Side-chain replacements in an antibody Fv modelled against a Microbacterium integrase

The target was a site-specific integrase from Microbacterium, represented by a sequence that may cover only one of its domains. The binder was an antibody Fv of 234 residues, made of a heavy and a light variable domain.

Target sequence: MQLDRALDTYLRHVTIERGLSAHTVAAYRRDLGPYRQWLTGRGIDDSTQVTPALVTEFIAERAASDPPPAATSLARLQSSVRGCTGSSSSKASTPSTRRRT

Starting Fv sequence: VH: QVQLVQSGAEMKKPGSSVKVSCKASGGSFSSYAMDWVRQAPGQGLEWMGGITPSLGITKYAEKFQGRLTITADRATNTAYMELSSLRFEDTAIYYCARFDYRDFYITGLKYWGQGTLVTVSS VL: DIVMTQSPLSLPVTPGEPASISCRSNQSYLDFDGIDELNWYLQRPGQSPQVLIYFVSNRYPGVPDRFSGSGSGTDFTLKISRVEAEDVGVYYCMQQHGSLLTFGPGTKVDIK

Predicted structure:
Amino acid sequence: MQLDRALDTYLRHVTIERGLSAHTVAAYRRDLGPYRQWLTGRGIDDSTQVTPALVTEFIAERAASDPPPAATSLARLQSSVRGCTGSSSSKASTPSTRRRT
Amino acid sequence: QVQLVQSGAEMKKPGSSVKVSCKASGGSFSSYAMDWVRQAPGQGLEWMGGITPSLGITKYAEKFQGRLTITADRATNTAYMELSSLRFEDTAIYYCARFDYRDFYITGLKYWGQGTLVTVSS
Amino acid sequence: DIVMTQSPLSLPVTPGEPASISCRSNQSYLDFDGIDELNWYLQRPGQSPQVLIYFVSNRYPGVPDRFSGSGSGTDFTLKISRVEAEDVGVYYCMQQHGSLLTFGPGTKVDIK
Repeated sequence: MQLDRALDTYLRHVTIERGLSAHTVAAYRRDLGPYRQWLTGRGIDDSTQVTPALVTEFIAERAASDPPPAATSLARLQSSVRGCTGSSSSKASTPSTRRRT
Repeated sequence: QVQLVQSGAEMKKPGSSVKVSCKASGGSFSSYAMDWVRQAPGQGLEWMGGITPSLGITKYAEKFQGRLTITADRATNTAYMELSSLRFEDTAIYYCARFDYRDFYITGLKYWGQGTLVTVSS
Repeated sequence: DIVMTQSPLSLPVTPGEPASISCRSNQSYLDFDGIDELNWYLQRPGQSPQVLIYFVSNRYPGVPDRFSGSGSGTDFTLKISRVEAEDVGVYYCMQQHGSLLTFGPGTKVDIK
């Protein structure tokens, strides 16, 4: 799926399925903005090109930024990025692409 | 400080090929895209394509598909473009350029090489 | 196919006066967050291009505040509030579609 479409589809899903407030959805968009830019800078335009290793690398680079994000902001970033890519279940025997959406 | 240094000017015959190099210093070479942009005499800028060396991802403008090959040597931090089947209209200055990836909220081609003049003449 | 146009293609200016450059795309592109991926570049005589504006209206660090960008969708504008001698050169808009880039034809700004 085209990357921008995949991110937008994920945000619509968490808005509808989890009933998140406009404020919380805006926070997720702010988390996903840097992620999208980082992926585009690596020539990634399709969500099928995203690997668990890339997600891990992005989170490590974001955590090492100056100034570093607050711990709560980093935890939210990890949740939104991994939820979007399905990487949050990568250690389980079930495929990570089997999300309820 | 990111710097991009290109190979010198080239004189070529129609139908031949040219290979232009771009050596990067000061920053991550392998992790981020390197783009190629050309400018014919008196003309505007034209994006040609790019490469992300660590991922082996290449992109080409449709116009150059089949004639343009972009490669990278990670050991020397050098990107290359090779344009084959040269024509007179391929006479141009060829630039390598790179986005600024230091800030996750900034975009745009920040770093540019000095340009390489390629002249195609009989 | 994405086609970018700029108006005017040549813009003679008097120092200290304002300048305005229009950029038009035949196709809008918004990222997932609804943001236009439109940048502006200046190429001074004999130099490589330099980025001035990203995401329509954000000045790159070190760019003077006399430069401002605006617009949305398919129509964008770069303004110089008071042209200085160092502002002479060719101005390009550029639209991003992910990692695919398209430049406008350029607007040559020159001192009368």

The site was largely helical. It took in the face bearing Asp4, Leu7 and Leu11, a stretch from Arg29 to Arg42, and the surface from Leu54 to Arg62, together with a loop running through Gly43, Ile44 and Asp45. Binder residues carry the prefix H: or L: for the heavy or light chain and are numbered sequentially along each, without an antibody numbering scheme. Target residues have no prefix.

All structures and binding outcomes here were computed, and none came from a measurement. Each variant was built on, and compared with, the best design up to that point, called the baseline.

1. The effect of H:K59L on predicted binding was to weaken it greatly. H:Lys59, in CDR-H2, had formed a salt bridge with Asp45 in the target's loop. Leucine is shorter and uncharged, so it could offer that carboxylate neither an opposite charge nor a hydrogen bond. The variant could not be placed reliably on the target, which left its contacts unknown but suggested that the ion pair helped hold the complex together. The starting design remained the baseline.

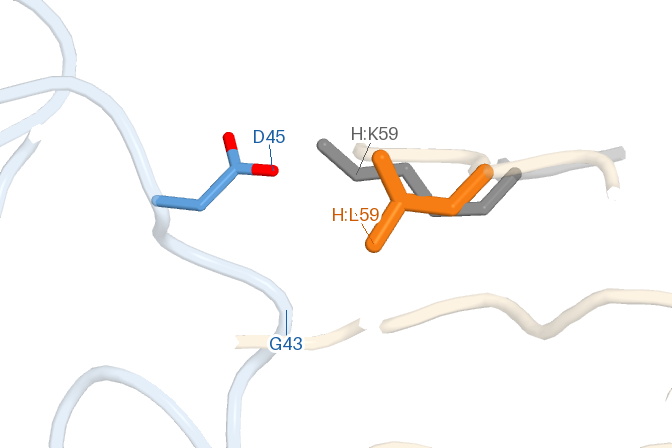
The H:K59L replacement beside Gly43 and Asp45, with the old side chain in gray, the new one in orange and the target's residues in blue. Only one of the repeated predictions is pictured each time, with dashes for its possible hydrogen bonds; the text follows the consensus of the predictions, so the two can differ.

2. When edited by H:S31K, the Fv was predicted to bind more strongly. H:Ser31, in CDR-H1, had made only a backbone hydrogen bond to Arg42. Lysine kept that bond, lay against Arg42 and formed salt bridges with both Glu57 and Glu61. These glutamates are one helical turn apart, presenting an acidic patch that a long, flexible cation can reach and a serine cannot. The new ion pairs probably outweighed the loss of contact between H:Leu55 and Leu54. This variant became the baseline.

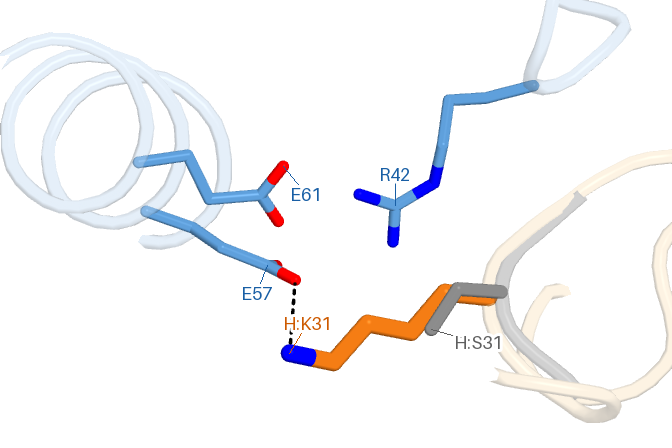
The H:S31K replacement with Arg42, Glu57 and Glu61.

3. For L:F32H, the computed verdict was a loss. L:Phe32, in CDR-L1, had rested against Asp4, Leu7, Leu11, Leu32, Gly33 and Arg36, bridging two helical segments. Histidine retained the backbone hydrogen bond to Asp4 and the packing on Asp4, Leu7 and Leu32, but no longer reached Leu11, Gly33 or Arg36. Its smaller, more polar ring appeared to cover this leucine-rich patch less well, and phenylalanine was kept.

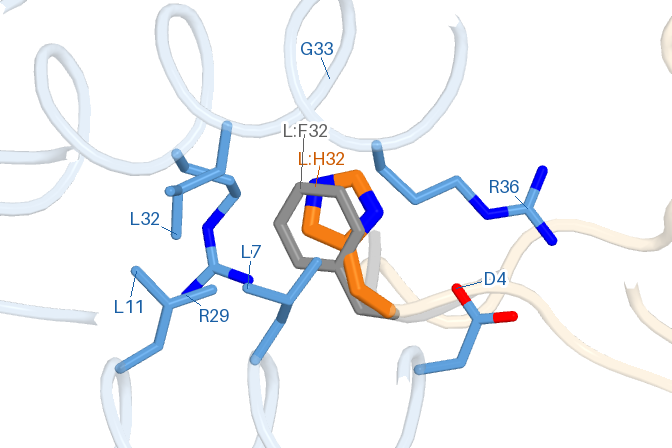
The H-for-F replacement L:F32H among Asp4, Leu7, Leu11, Leu32, Gly33 and Arg36.

4. What L:F32R did to modelled binding was weaken it severely. The phenyl ring's contacts were given up, and no dependable binding arrangement emerged with arginine. A guanidinium group is costly to bury among leucines, and here it would also have been near Arg29 and Arg36. Either effect could explain why this replacement fared worse than histidine. The baseline was unchanged.

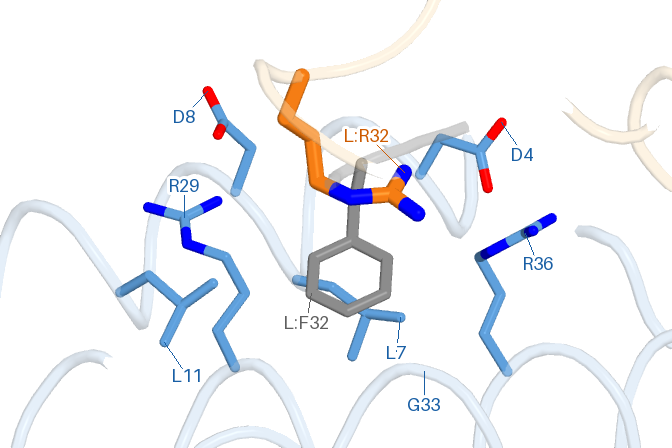
The L:F32R replacement with Leu7, Leu11, Arg29 and Arg36.

5. With H:T52Q/H:Y101S, the binder was expected to bind far less strongly. H:Thr52, in CDR-H2, had packed against Arg42 and hydrogen-bonded to its backbone. H:Tyr101, in CDR-H3, had no consistent target contact in this baseline, although it had engaged Gly41 in the starting design. The variant's position on the target was too uncertain to read contacts from. A longer glutamine may have crowded the target backbone, or removing the tyrosine ring may have unsettled CDR-H3, but the effects could not be separated. Neither replacement was retained.

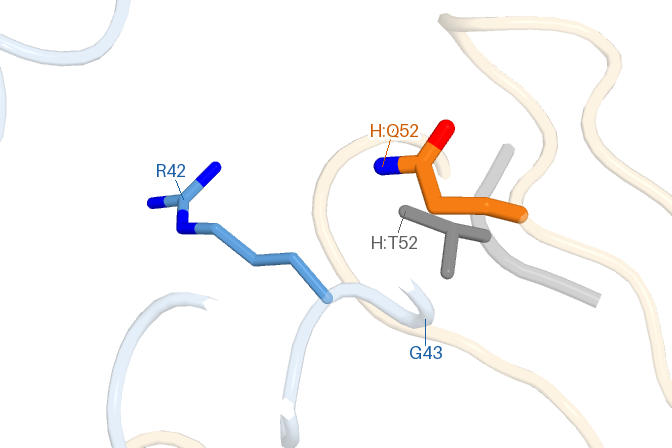
The H:T52Q replacement beside Arg42 and Gly43.

6. The pair L:F32L/L:F55R was judged a loss in predicted binding. L:Leu32 still touched Leu7 and Leu32 but gave up the rest of the phenyl ring's packing, and its backbone hydrogen bond moved from Asp4 to Arg29. In CDR-L2, L:Phe55 had lain against Gln37, whereas L:Arg55 found no lasting partner. Nearby, L:Tyr29 exchanged Gln2 for Arg36, and L:Asp33 lost its salt bridge with Arg29. The reduced packing was consistent with a need for a broad nonpolar ring at L:32, though either replacement could have contributed to the loss. Both were discarded.

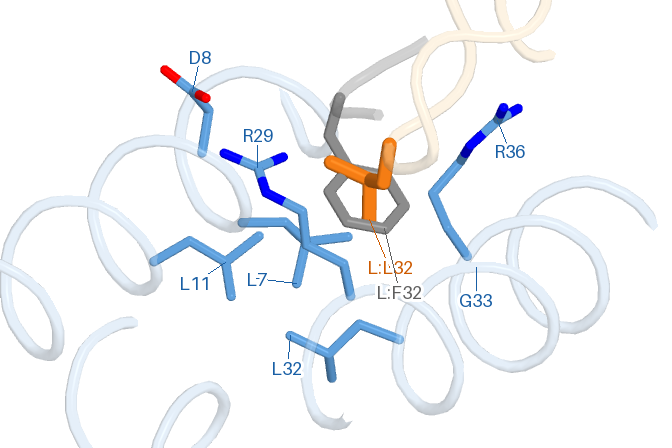
The L:F32L replacement with Leu7, Leu11, Arg29 and Leu32.

7. The computed effect of H:K59N was a large fall in binding strength. As with leucine, the salt bridge to Asp45 was removed and no trustworthy complex was obtained. Asparagine can donate hydrogen bonds, but it is short and neutral. Taken together, the two variants suggested that polarity alone was insufficient and that this position needed lysine's charge, its reach, or both. H:Lys59 stayed.

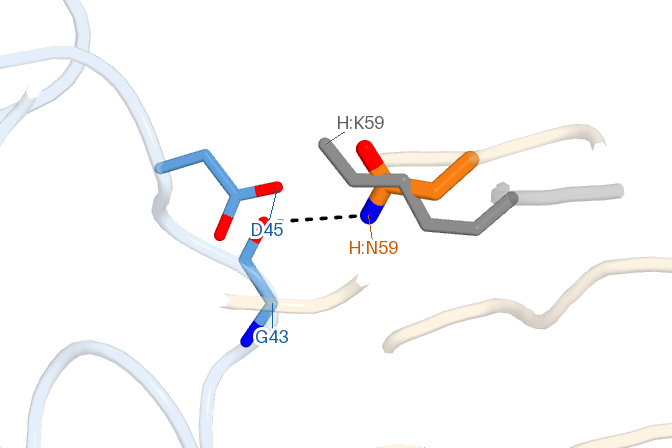
The H:K59N replacement beside Gly43 and Asp45.

8. Once edited by L:S99K, the Fv was predicted to bind less strongly. L:Ser99, in CDR-L3, had hydrogen-bonded to Asp45 through both its backbone and its hydroxyl. Lysine merely lay against the aspartate, losing both bonds and forming no salt bridge. Elsewhere, H:Leu55 regained Leu54 and L:Phe32 touched Arg29, while H:Lys31 came close to the similarly charged Arg42. The close fit of a small hydrogen-bonding residue seemed to matter more here than an opposite charge, and serine was retained.

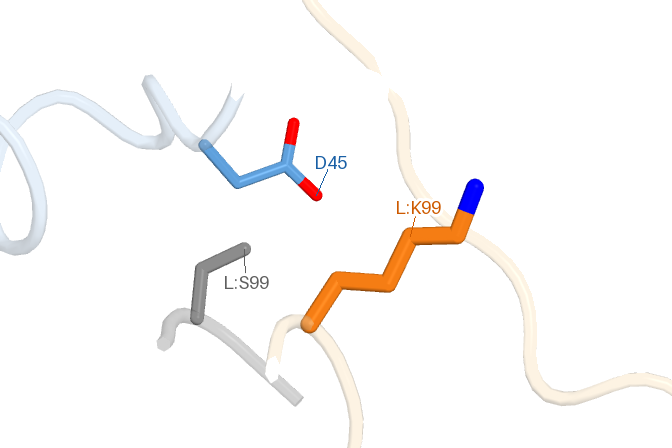
The L:S99K replacement beside Asp45, with the old binder superimposed on the new pose.

9. For H:A33M, the prediction was a gain. H:Ala33, in CDR-H1, had made a backbone-to-backbone hydrogen bond with Gly41. Methionine preserved it and added packing on Gly43, which H:Lys59 now touched as well. Because glycine has no side chain, it leaves the main chain exposed for a flexible nonpolar group to cover. Methionine probably improved the fit in this way, and the variant became the baseline.

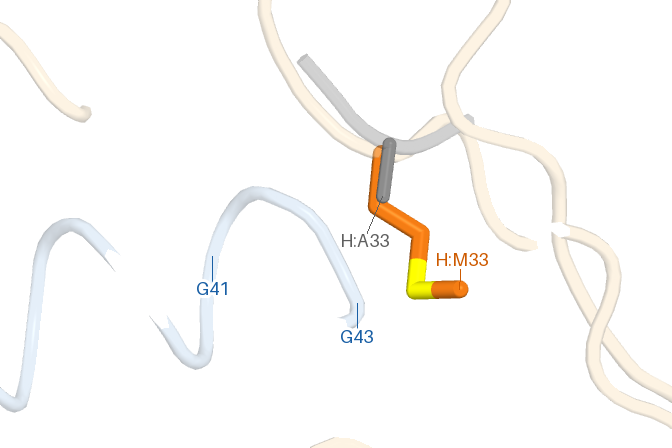
The H:A33M replacement with Gly41 and Gly43.

10. What H:T52V did to predicted binding was leave it about as it was. Valine has nearly the shape of threonine, with a methyl group in place of the hydroxyl. It kept the packing on Arg42 but lost the hydrogen bond to that residue's backbone. H:Leu55 gained contact with Arg42, and H:Phe104 traded Arg62 for Gln37. The hydrogen bond thus appeared dispensable as long as a compact side chain filled the space. With no clear advantage, the replacement was not adopted.

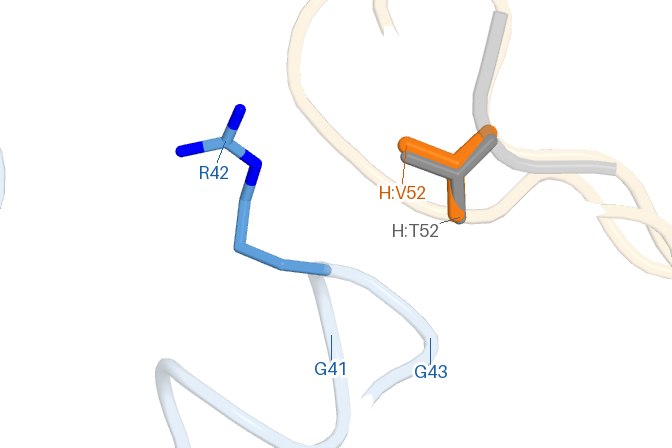
The H:T52V replacement beside Gly41, Arg42 and Gly43.

11. A binder carrying H:F104E was expected to bind about as strongly as the baseline. H:Phe104, in CDR-H3, had packed on Pro34, Trp38 and Arg62. Glutamate lost Trp38 but still touched the other two and formed a salt bridge with Arg62, while L:Glu37 gained a hydrogen bond to Gln37. The new polar contacts plausibly offset the lost aromatic packing, since this part of the target offers both nonpolar surface and a positive charge. Phenylalanine remained in the baseline.

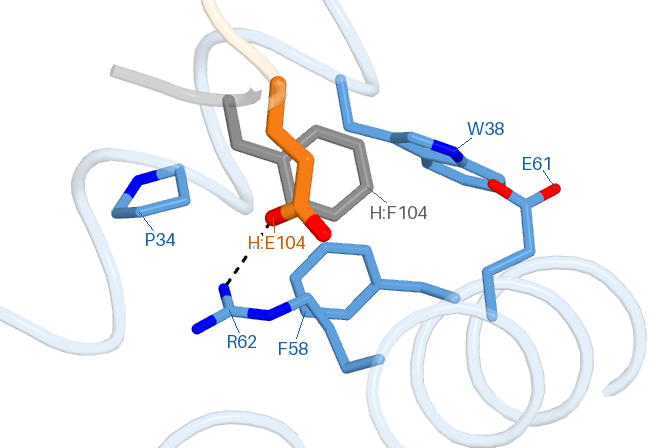
The H:F104E replacement with Pro34, Trp38 and Arg62.

12. The computed verdict on L:F55Y was roughly neutral. L:Phe55 had packed against Gln37, and tyrosine, with its added hydroxyl, hydrogen-bonded to that residue instead. L:Asp33 lost its packing on Arg29. A hydrogen bond to an accessible glutamine often yields little, because both partners give up bonds to water to make it, and that may have applied here. The baseline was kept.

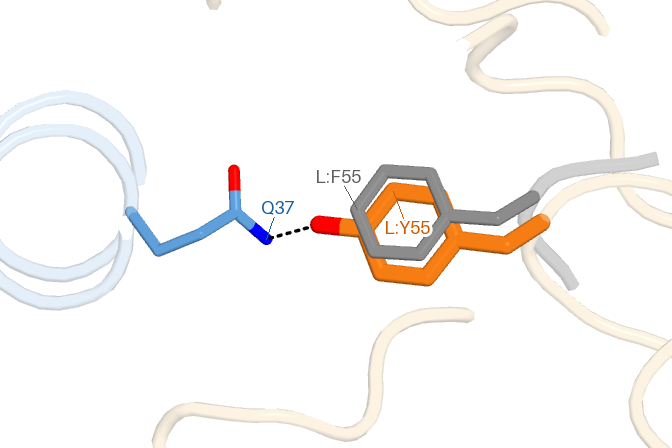
The L:F55Y replacement beside Gln37.

13. The effect of H:T52D/L:S99D was to weaken predicted binding sharply. H:Thr52 had engaged Arg42 and L:Ser99 had bonded to Asp45, but with both changed the Fv had no well-defined placement. A carboxylate at L:99 would face the like charge of Asp45, while one at H:52 could be partly buried against the target backbone. Either was a plausible cause, and the pair did not distinguish them. Both replacements were dropped.

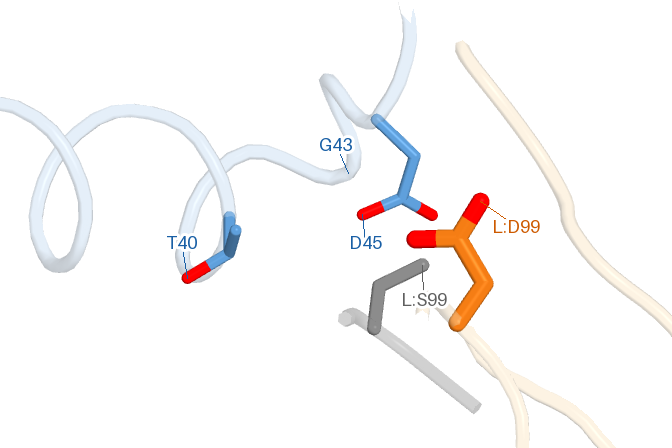
The L:S99D replacement near Thr40, Gly43 and Asp45, with the variant superimposed on the earlier design's pose.

14. When edited by H:P53A/H:D103N, the binder was predicted to bind more strongly. Neither position, in CDR-H2 and CDR-H3 respectively, touched the target consistently before or after. H:Phe104 gained packing on Phe58 and Glu61, while H:Lys31 lost its backbone hydrogen bond to Arg42 and sat close to that residue's positive charge. Direct contacts did not explain the improvement. Removing a proline constraint or a negative charge may have let the loops settle differently, but neither replacement could be credited alone. Both entered the baseline.

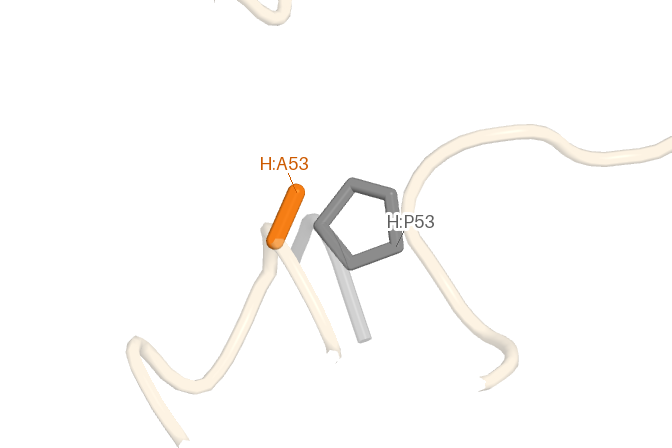
The H:P53A replacement, with no target residue close enough to be drawn.

15. For L:S99H, the modelled result was a loss. In this baseline, L:Ser99 had packed on Gly43 as well as hydrogen-bonding to Asp45. Histidine gave up these contacts and bonded to the backbone of Thr40 instead. L:Asp31 gained a salt bridge with Arg36, and L:Phe32 exchanged Gly33 for Asp8, but these shifts did not compensate. Like lysine, the ring seemed too bulky to reproduce serine's fit against Asp45, and it was not retained.

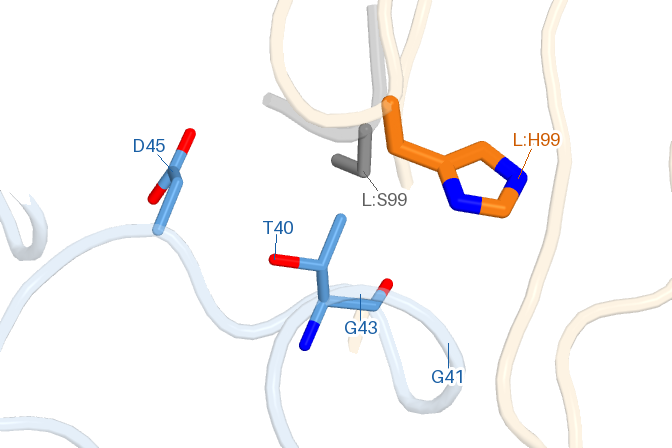
The L:S99H replacement with Thr40, Gly43 and Asp45.

16. What H:Y32P/L:D31E did to expected binding was weaken it. In CDR-H1, H:Tyr32 had packed on Arg42, whereas proline only grazed Gly41, and the adjacent H:Met33 lost Gly43. In CDR-L1, L:Asp31 had made only marginal contacts. The longer glutamate packed on Arg36 and formed a salt bridge with it, but also approached the negatively charged Asp4. L:Phe32 again traded Gly33 for Asp8, and H:Lys31 moved clear of the charge on Arg42. Lost packing, proline's restricted backbone and repulsion from Asp4 were all possible causes. The baseline stood.

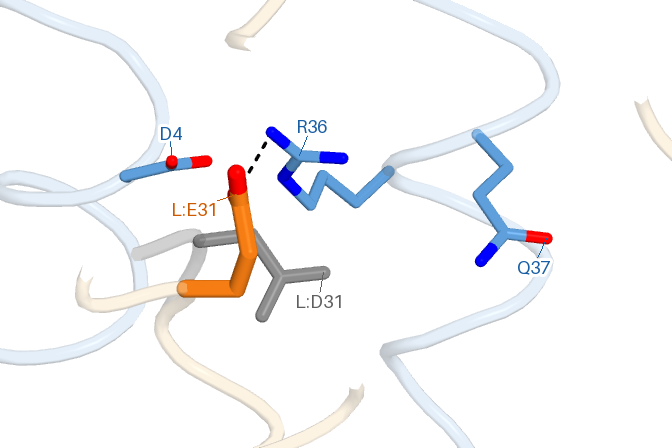
The L:D31E replacement with Asp4, Arg36 and Gln37.

17. With H:I57M, the Fv was predicted to bind much less strongly. H:Ile57, in CDR-H2, had packed on Gly43, and methionine touched both Gly43 and Ile44. However, H:Met33 lost Gly43, H:Leu55 lost Leu54 and H:Phe104 lost Phe58. The longer, unbranched side chain may have disturbed the seating of the heavy chain, so that a local gain came with losses across its loops. The contacts only partly accounted for so large a decline. Isoleucine was kept.

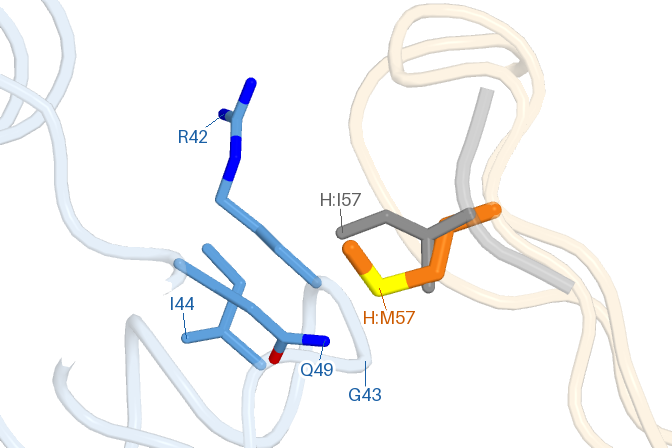
The H:I57M replacement beside Gly43 and Ile44.

18. The computed verdict on H:L55G was a heavy loss. H:Leu55, in CDR-H2, had covered Arg42, Ile44 and Leu54, and glycine made no stable contact. H:Tyr101 also lost its hydrogen bond to the Gly41 backbone, and H:Phe104 lost Phe58 and Glu61. New contacts from H:Lys31 to Arg42, and from H:Tyr32 to Trp38 and Glu61, did not make up the difference. Removing the leucine probably uncovered a hydrophobic patch and made the loop more flexible. The baseline was unchanged.

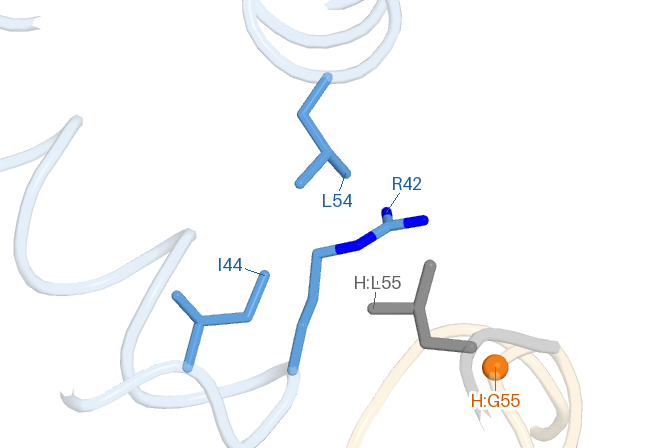
The H:L55G replacement with Arg42, Ile44 and Leu54.

The best design overall was variant 14, which carried H:S31K/H:A33M/H:P53A/H:D103N and an unaltered light chain. It was predicted to bind far more strongly than the starting Fv, and its interface was modelled with confidence.

Final Fv sequence: VH: QVQLVQSGAEMKKPGSSVKVSCKASGGSFSKYMMDWVRQAPGQGLEWMGGITASLGITKYAEKFQGRLTITADRATNTAYMELSSLRFEDTAIYYCARFDYRNFYITGLKYWGQGTLVTVSS VL: DIVMTQSPLSLPVTPGEPASISCRSNQSYLDFDGIDELNWYLQRPGQSPQVLIYFVSNRYPGVPDRFSGSGSGTDFTLKISRVEAEDVGVYYCMQQHGSLLTFGPGTKVDIK

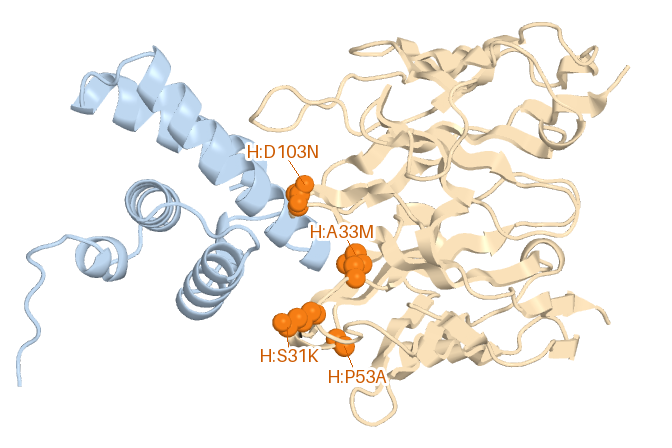
The whole final complex, with the target in pale blue, the binder in pale orange and the side chains that differ from the start as orange spheres.

The predictions favored a binder that gripped the Gly41 to Asp45 segment closely while covering the nonpolar patches on the neighboring helices. Asp45 was best served by a long cation, lysine, at H:59 and a small hydrogen-bonding serine at L:99. Around it, the preferred residues were methionine at H:33 and isoleucine at H:57 against Gly43, leucine at H:55 over Ile44 and Leu54, and a compact threonine or valine at H:52 against Arg42. Lysine at H:31 suited Glu57 and Glu61, and phenylalanine at L:32 suited the patch of Leu7, Leu11 and Leu32. Alanine at H:53 and asparagine at H:103 were supported only as a pair.

There was more latitude at H:104, which accepted phenylalanine or glutamate, and at L:55, which accepted phenylalanine or tyrosine. The predictions argued against neutral replacements at H:59, bulky residues at L:99, polar or positive residues at L:32, glycine at H:55 and methionine at H:57. They also counselled against accepting a new contact at the expense of those already holding the loops in place.